User: The target is a TetR family transcriptional regulator from the Terrabacteria group.

Target sequence: MTRTRDDDRRERLSAATWTVLARDGVSGLTLRAVAAEAGCTTGLVLHAFADKRALLLHARELLHSRGTSHADALDDGTRGPADVLRLFLLRSVDAGPGEDDGTDRNEDARVWLGFLAASLSDPVLAERHRQGNHAFLGRCAALIGRALPELGERECEERALALSATVEGLNTLSTADPDRYDRRVRRSAVDGAIRTALAPRP

Starting nanobody, numbered sequentially: EVQLVESGGGLVQAGESLRLSCAASGSLTGVLTMGWYRQPPGKQREGVAAITSGDETRYAESVKGRFAISKANAKNTVYLQMNSLRPEDTAVYYCKVVKLFTSYWGQGTQVTVSS

Reply: The structures and binding effects here are computed estimates that only experiments could confirm.

User: What does V98I in the binder's CDR3 do?

Reply: Predicted affinity is much lower. V98 rests against the target's helical S69, and with isoleucine no reliable binding pose emerges. The extra methyl group may be hard to accommodate among these particular binder neighbors.

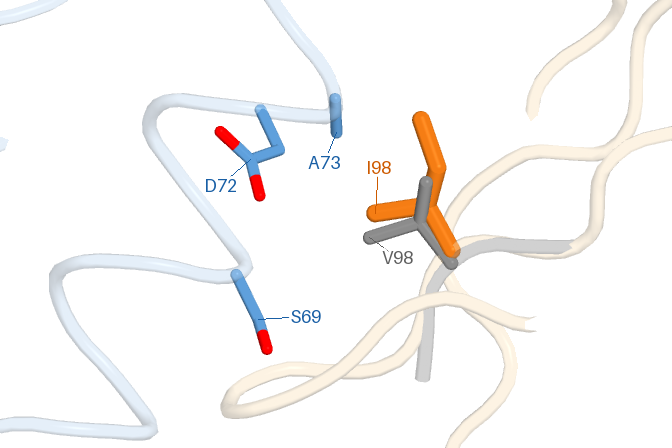
V98I is overlaid on the parent's pose, with the old side chain gray, the new one orange and target S69, D72 and A73 blue. In every panel, a dashed line is a polar contact in that particular model; a bond that most other predictions lack is treated as absent in the text.

User: What about S27G in CDR1?

Reply: This variant has far lower predicted affinity. S27 hydrogen-bonds to target E11, whereas the glycine variant has no dependable placement. Losing the hydroxyl, loosening the loop or both could be responsible.

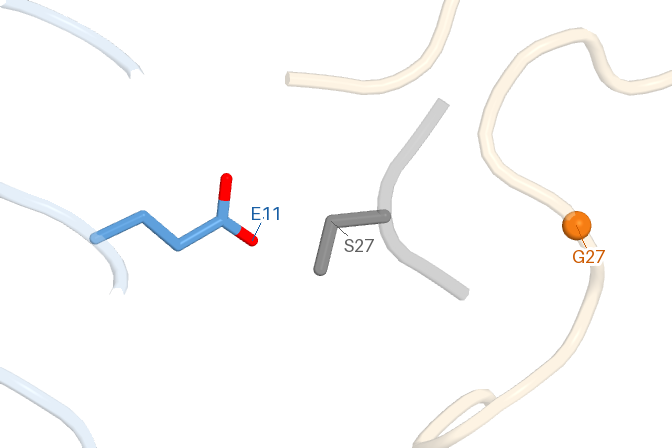
S27G is laid onto the parent's pose beside target E11.

User: And K96L in CDR3?

Reply: Predicted affinity falls steeply. K96 only grazes target D72, yet leucine leaves the binding geometry uncertain. So faint a contact hardly explains the loss, though a positive charge near that aspartate may help.

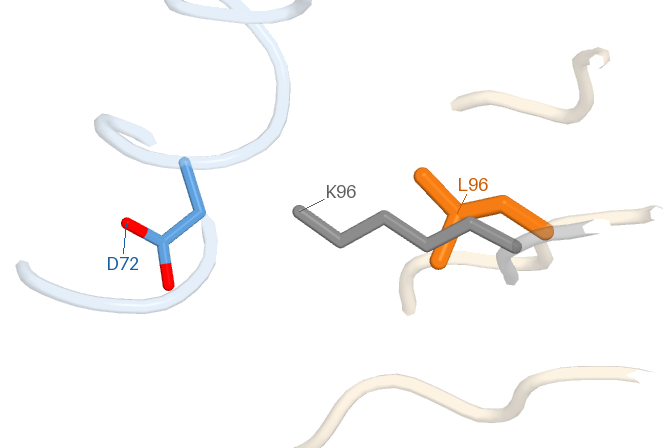
K96L is shown with target D72.

User: How does L32V fare together with R58T?

Reply: The pair gives much lower predicted affinity, with no convincing pose. In the parent sequence, CDR1's L32 lies against target S69, H70 and A73, while CDR2's R58 hydrogen-bonds to the side chain and backbone of target T78 and leans on R79. Both replacements are shorter and may not reach, but their effects cannot be separated.

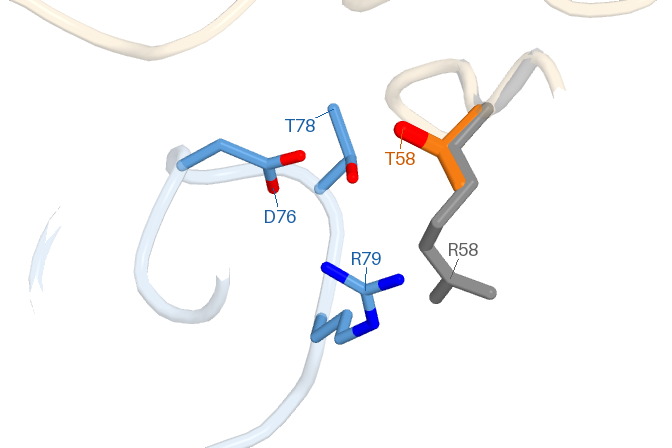
R58T is overlaid on the parent's pose near target D76, T78 and R79.

User: What happens with R58Y and L100E?

Reply: Predicted affinity is again far lower, and the complex is unresolved. Tyrosine may be unable to reproduce R58's hydrogen bonds to target T78. Binder L100 bonds to target S69 through its backbone, which glutamate could also do, but the added charge might be unwelcome. Either swap could be at fault.

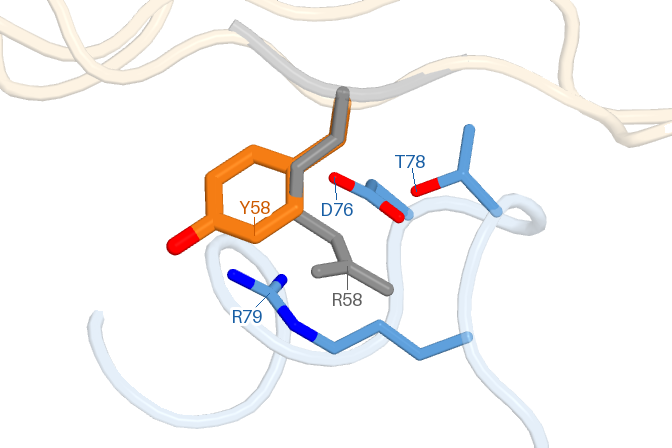
R58Y is placed on the parent's pose with target D76, T78 and R79.

User: What does L32G do alone?

Reply: It lowers predicted affinity sharply, leaving no trustworthy pose. Glycine has no side chain to cover target S69, H70 and A73 as leucine does, which suggests that this stretch of helix needs nonpolar bulk against it.

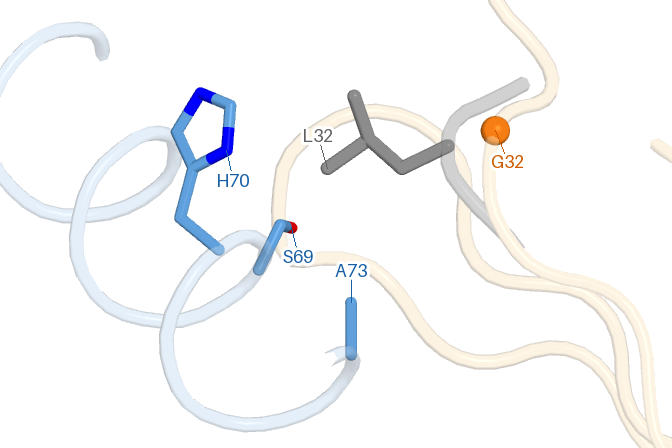
L32G is superimposed on the parent's pose by target S69, H70 and A73.

User: How about T102R in CDR3?

Reply: Predicted affinity is much higher, and this variant becomes the parent sequence. Arginine keeps threonine's backbone hydrogen bond to target S69. Elsewhere, binder R58 gains packing against target T78, while hydrogen bonds from binder Y37 to the target's D76 backbone and from binder F101's backbone to S69 disappear. These shifts do not readily explain so large a gain.

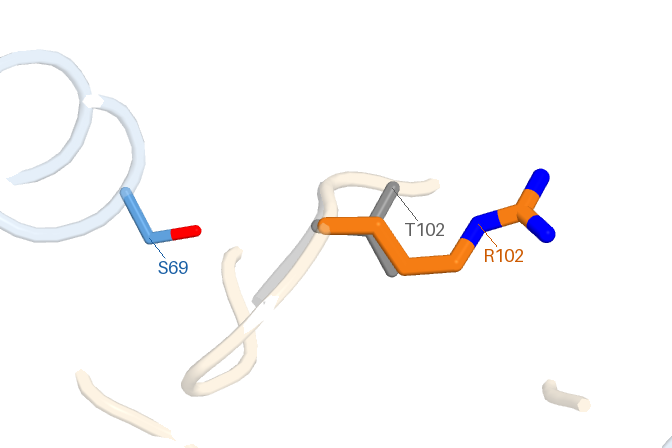
T102R appears beside target S69.

User: What comes of K96N with R102F?

Reply: Much lower predicted affinity results. The parent's K96 brushes target D72 and its R102 backbone bonds to target S69, but the variant cannot be placed reliably. Both swaps remove a positive charge, which might matter near the target's acidic residues, though neither is tested alone.

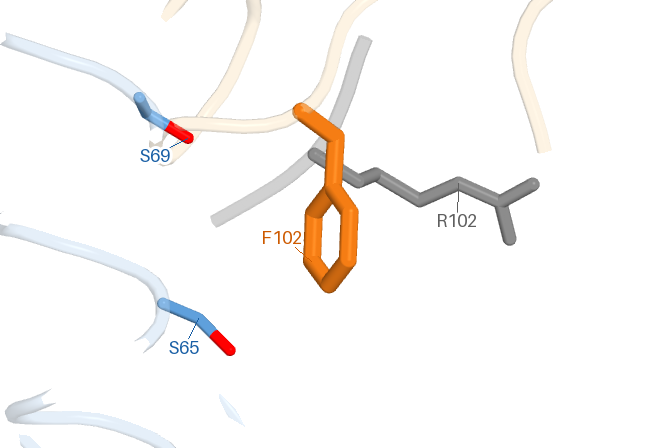
R102F is laid onto the parent's pose near target S65 and S69.

User: And K99A with F101I, both in CDR3?

Reply: Together they make predicted affinity far lower. A99 keeps the backbone hydrogen bond to target S69 but loses K99's salt bridge to target E11. F101 nestles against target W18, L62, S65 and R66, whereas I101 merely skims S65 and S69. Backbone bonds from binder E1 to E11 and binder R102 to S69 also vanish. The charge pair and the broad aromatic contact probably both matter, in unknown shares.

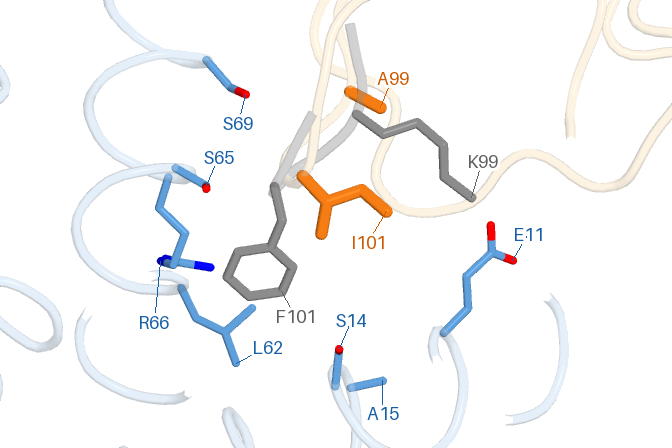
K99A and F101I are shown among target E11, S14, A15, L62, S65, R66 and S69.

User: What does T33L in CDR1 do?

Reply: Predicted affinity is essentially unchanged, so the parent sequence keeps T33. Either side chain sits against target A73. Binder R58 gains a salt bridge to target D76 while binder V98 loses contact with A73, changes that may offset each other.

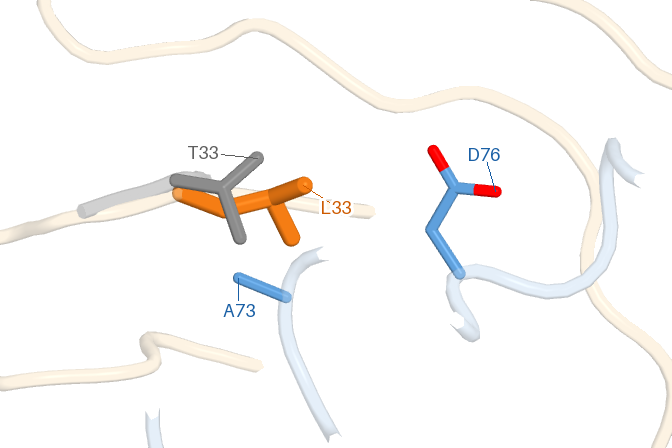
T33L is drawn with target A73 and D76.

User: What if L32M is combined with V98I?

Reply: Predicted affinity is higher, and both swaps enter the parent sequence. M32 keeps leucine's contacts with target S69 and H70 but gives up A73. I98 touches S69 and A73, as valine does, and also reaches target D72. Since V98I alone does badly in the starting sequence, context seems to matter: flexible methionine may make room for it, or R102 may settle the loop differently.

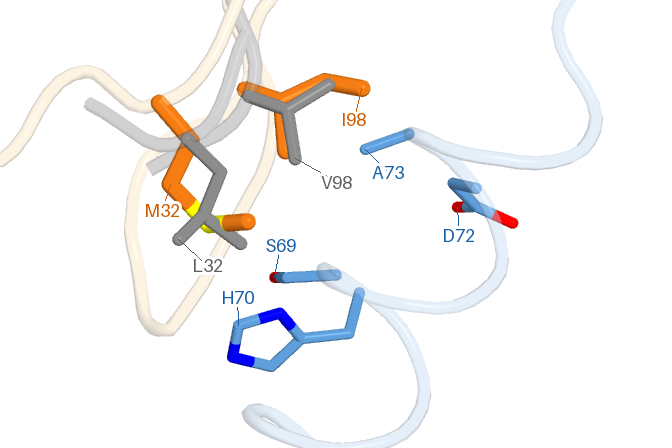
L32M and V98I appear with target S69, H70, D72 and A73.

User: How do G30N and M32I fare in CDR1?

Reply: This variant has higher predicted affinity and becomes the parent sequence. I32 meets target S69 and H70 just as methionine does, and neither G30 nor N30 makes a lasting target contact. The contacts leave the gain unexplained, although either swap might stiffen the loop.

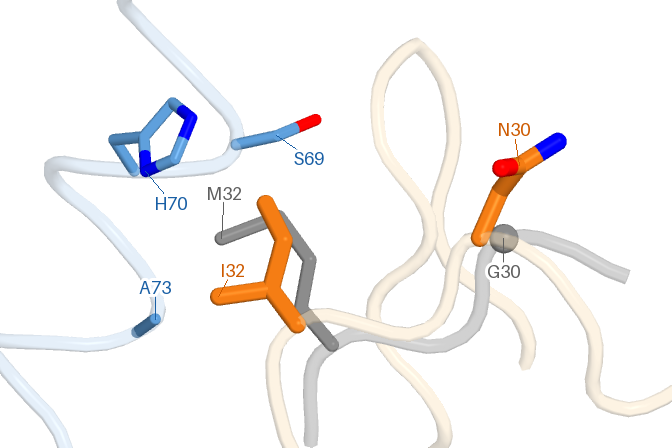
G30N and M32I are shown with target S69, H70 and A73.

User: What about R58N alone?

Reply: Predicted affinity drops a long way. Asparagine still touches target T78, but arginine's hydrogen bonds to that residue and its packing against R79 are gone. Arginine's reach and hydrogen-bond donors appear to suit this target loop, outweighing any repulsion from the positive R79.

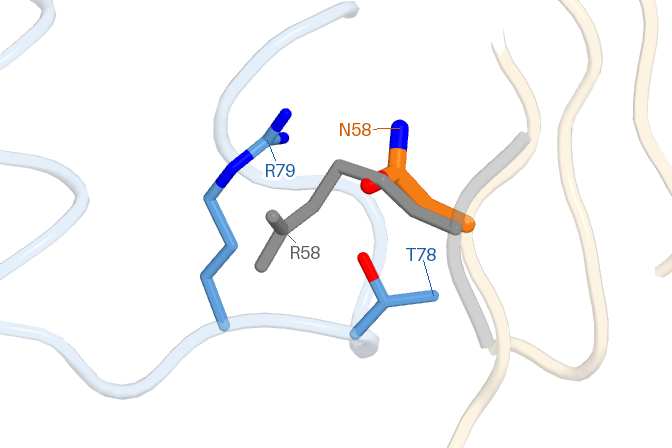
R58N is drawn beside target T78 and R79.

User: And I32S with R58S?

Reply: Predicted affinity is far lower, with no well-defined pose. Small, polar serine probably replaces neither I32's packing against target S69 and H70 nor R58's long reach to target T78. That reading agrees with the separate results for L32G and R58N.

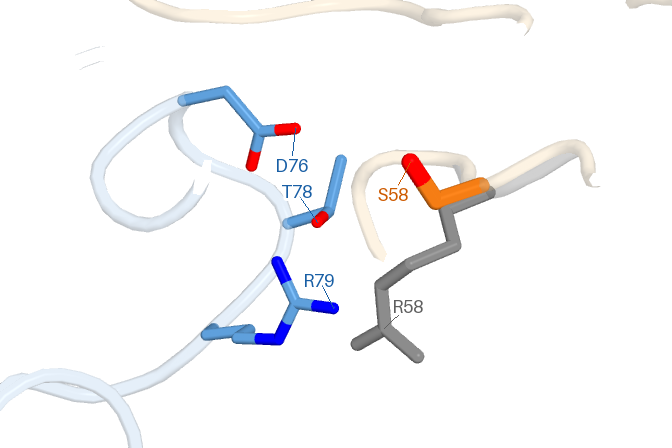
R58S is overlaid on the parent's pose near target D76, T78 and R79.

User: What happens with I32L and I98V, which restore the starting residues?

Reply: Predicted affinity is lower, so neither swap is kept. L32 regains target A73 and binder R102 regains its backbone bond to target S69, but V98 loses isoleucine's contact with target D72. The isoleucine pair may fit this helix better, though the effect cannot be assigned to one position.

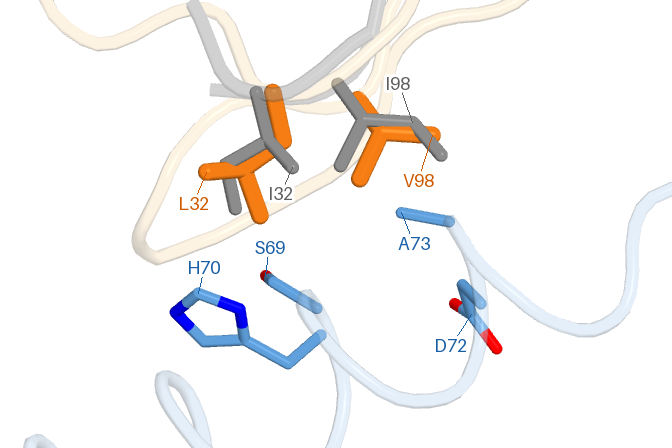
I32L and I98V are shown with target S69, H70, D72 and A73.

User: Which sequence comes out best overall?

Reply: The variant carrying G30N, L32I, V98I and T102R does, with much higher predicted affinity than the start and a confidently modelled interface.

Final nanobody: EVQLVESGGGLVQAGESLRLSCAASGSLTNVITMGWYRQPPGKQREGVAAITSGDETRYAESVKGRFAISKANAKNTVYLQMNSLRPEDTAVYYCKVIKLFRSYWGQGTQVTVSS

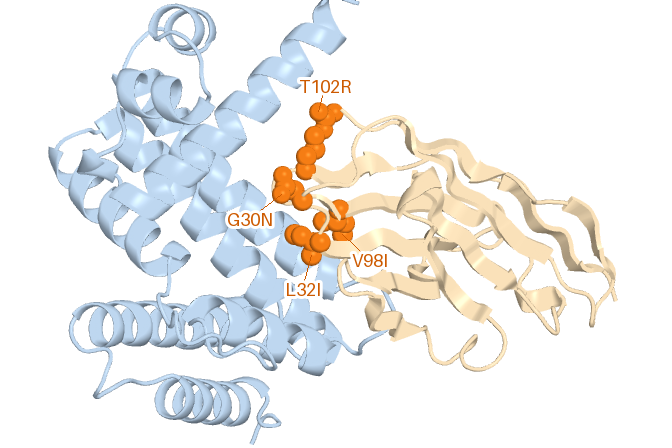
The whole final complex has the target in pale blue, the binder in pale orange and the side chains that differ from the start as orange spheres.

User: What does this target want from a binder?

Reply: The predictions favor nonpolar bulk against the target helix from S69 to A73, supplied best here by binder I32 and I98, with T33 and L100 alongside. The backbones of binder K99 and L100 hydrogen-bond to target S69. Nearby, the models favor a positive K99 facing target E11 and an aromatic F101 against target W18, L62, S65 and R66, although these are only tested together. At the target loop, they favor the long, hydrogen-bonding R58 reaching T78, while binder Y37 rests on D76. Arginine is also strongly preferred to threonine at binder position 102, for reasons the contacts do not reveal.

The predictions argue against glycine at binder positions 27 or 32, a shorter side chain at 58 and leucine in place of K96. They also suggest judging positions 32 and 98 together, since a swap that lowers predicted affinity in one sequence can be part of a gain in another.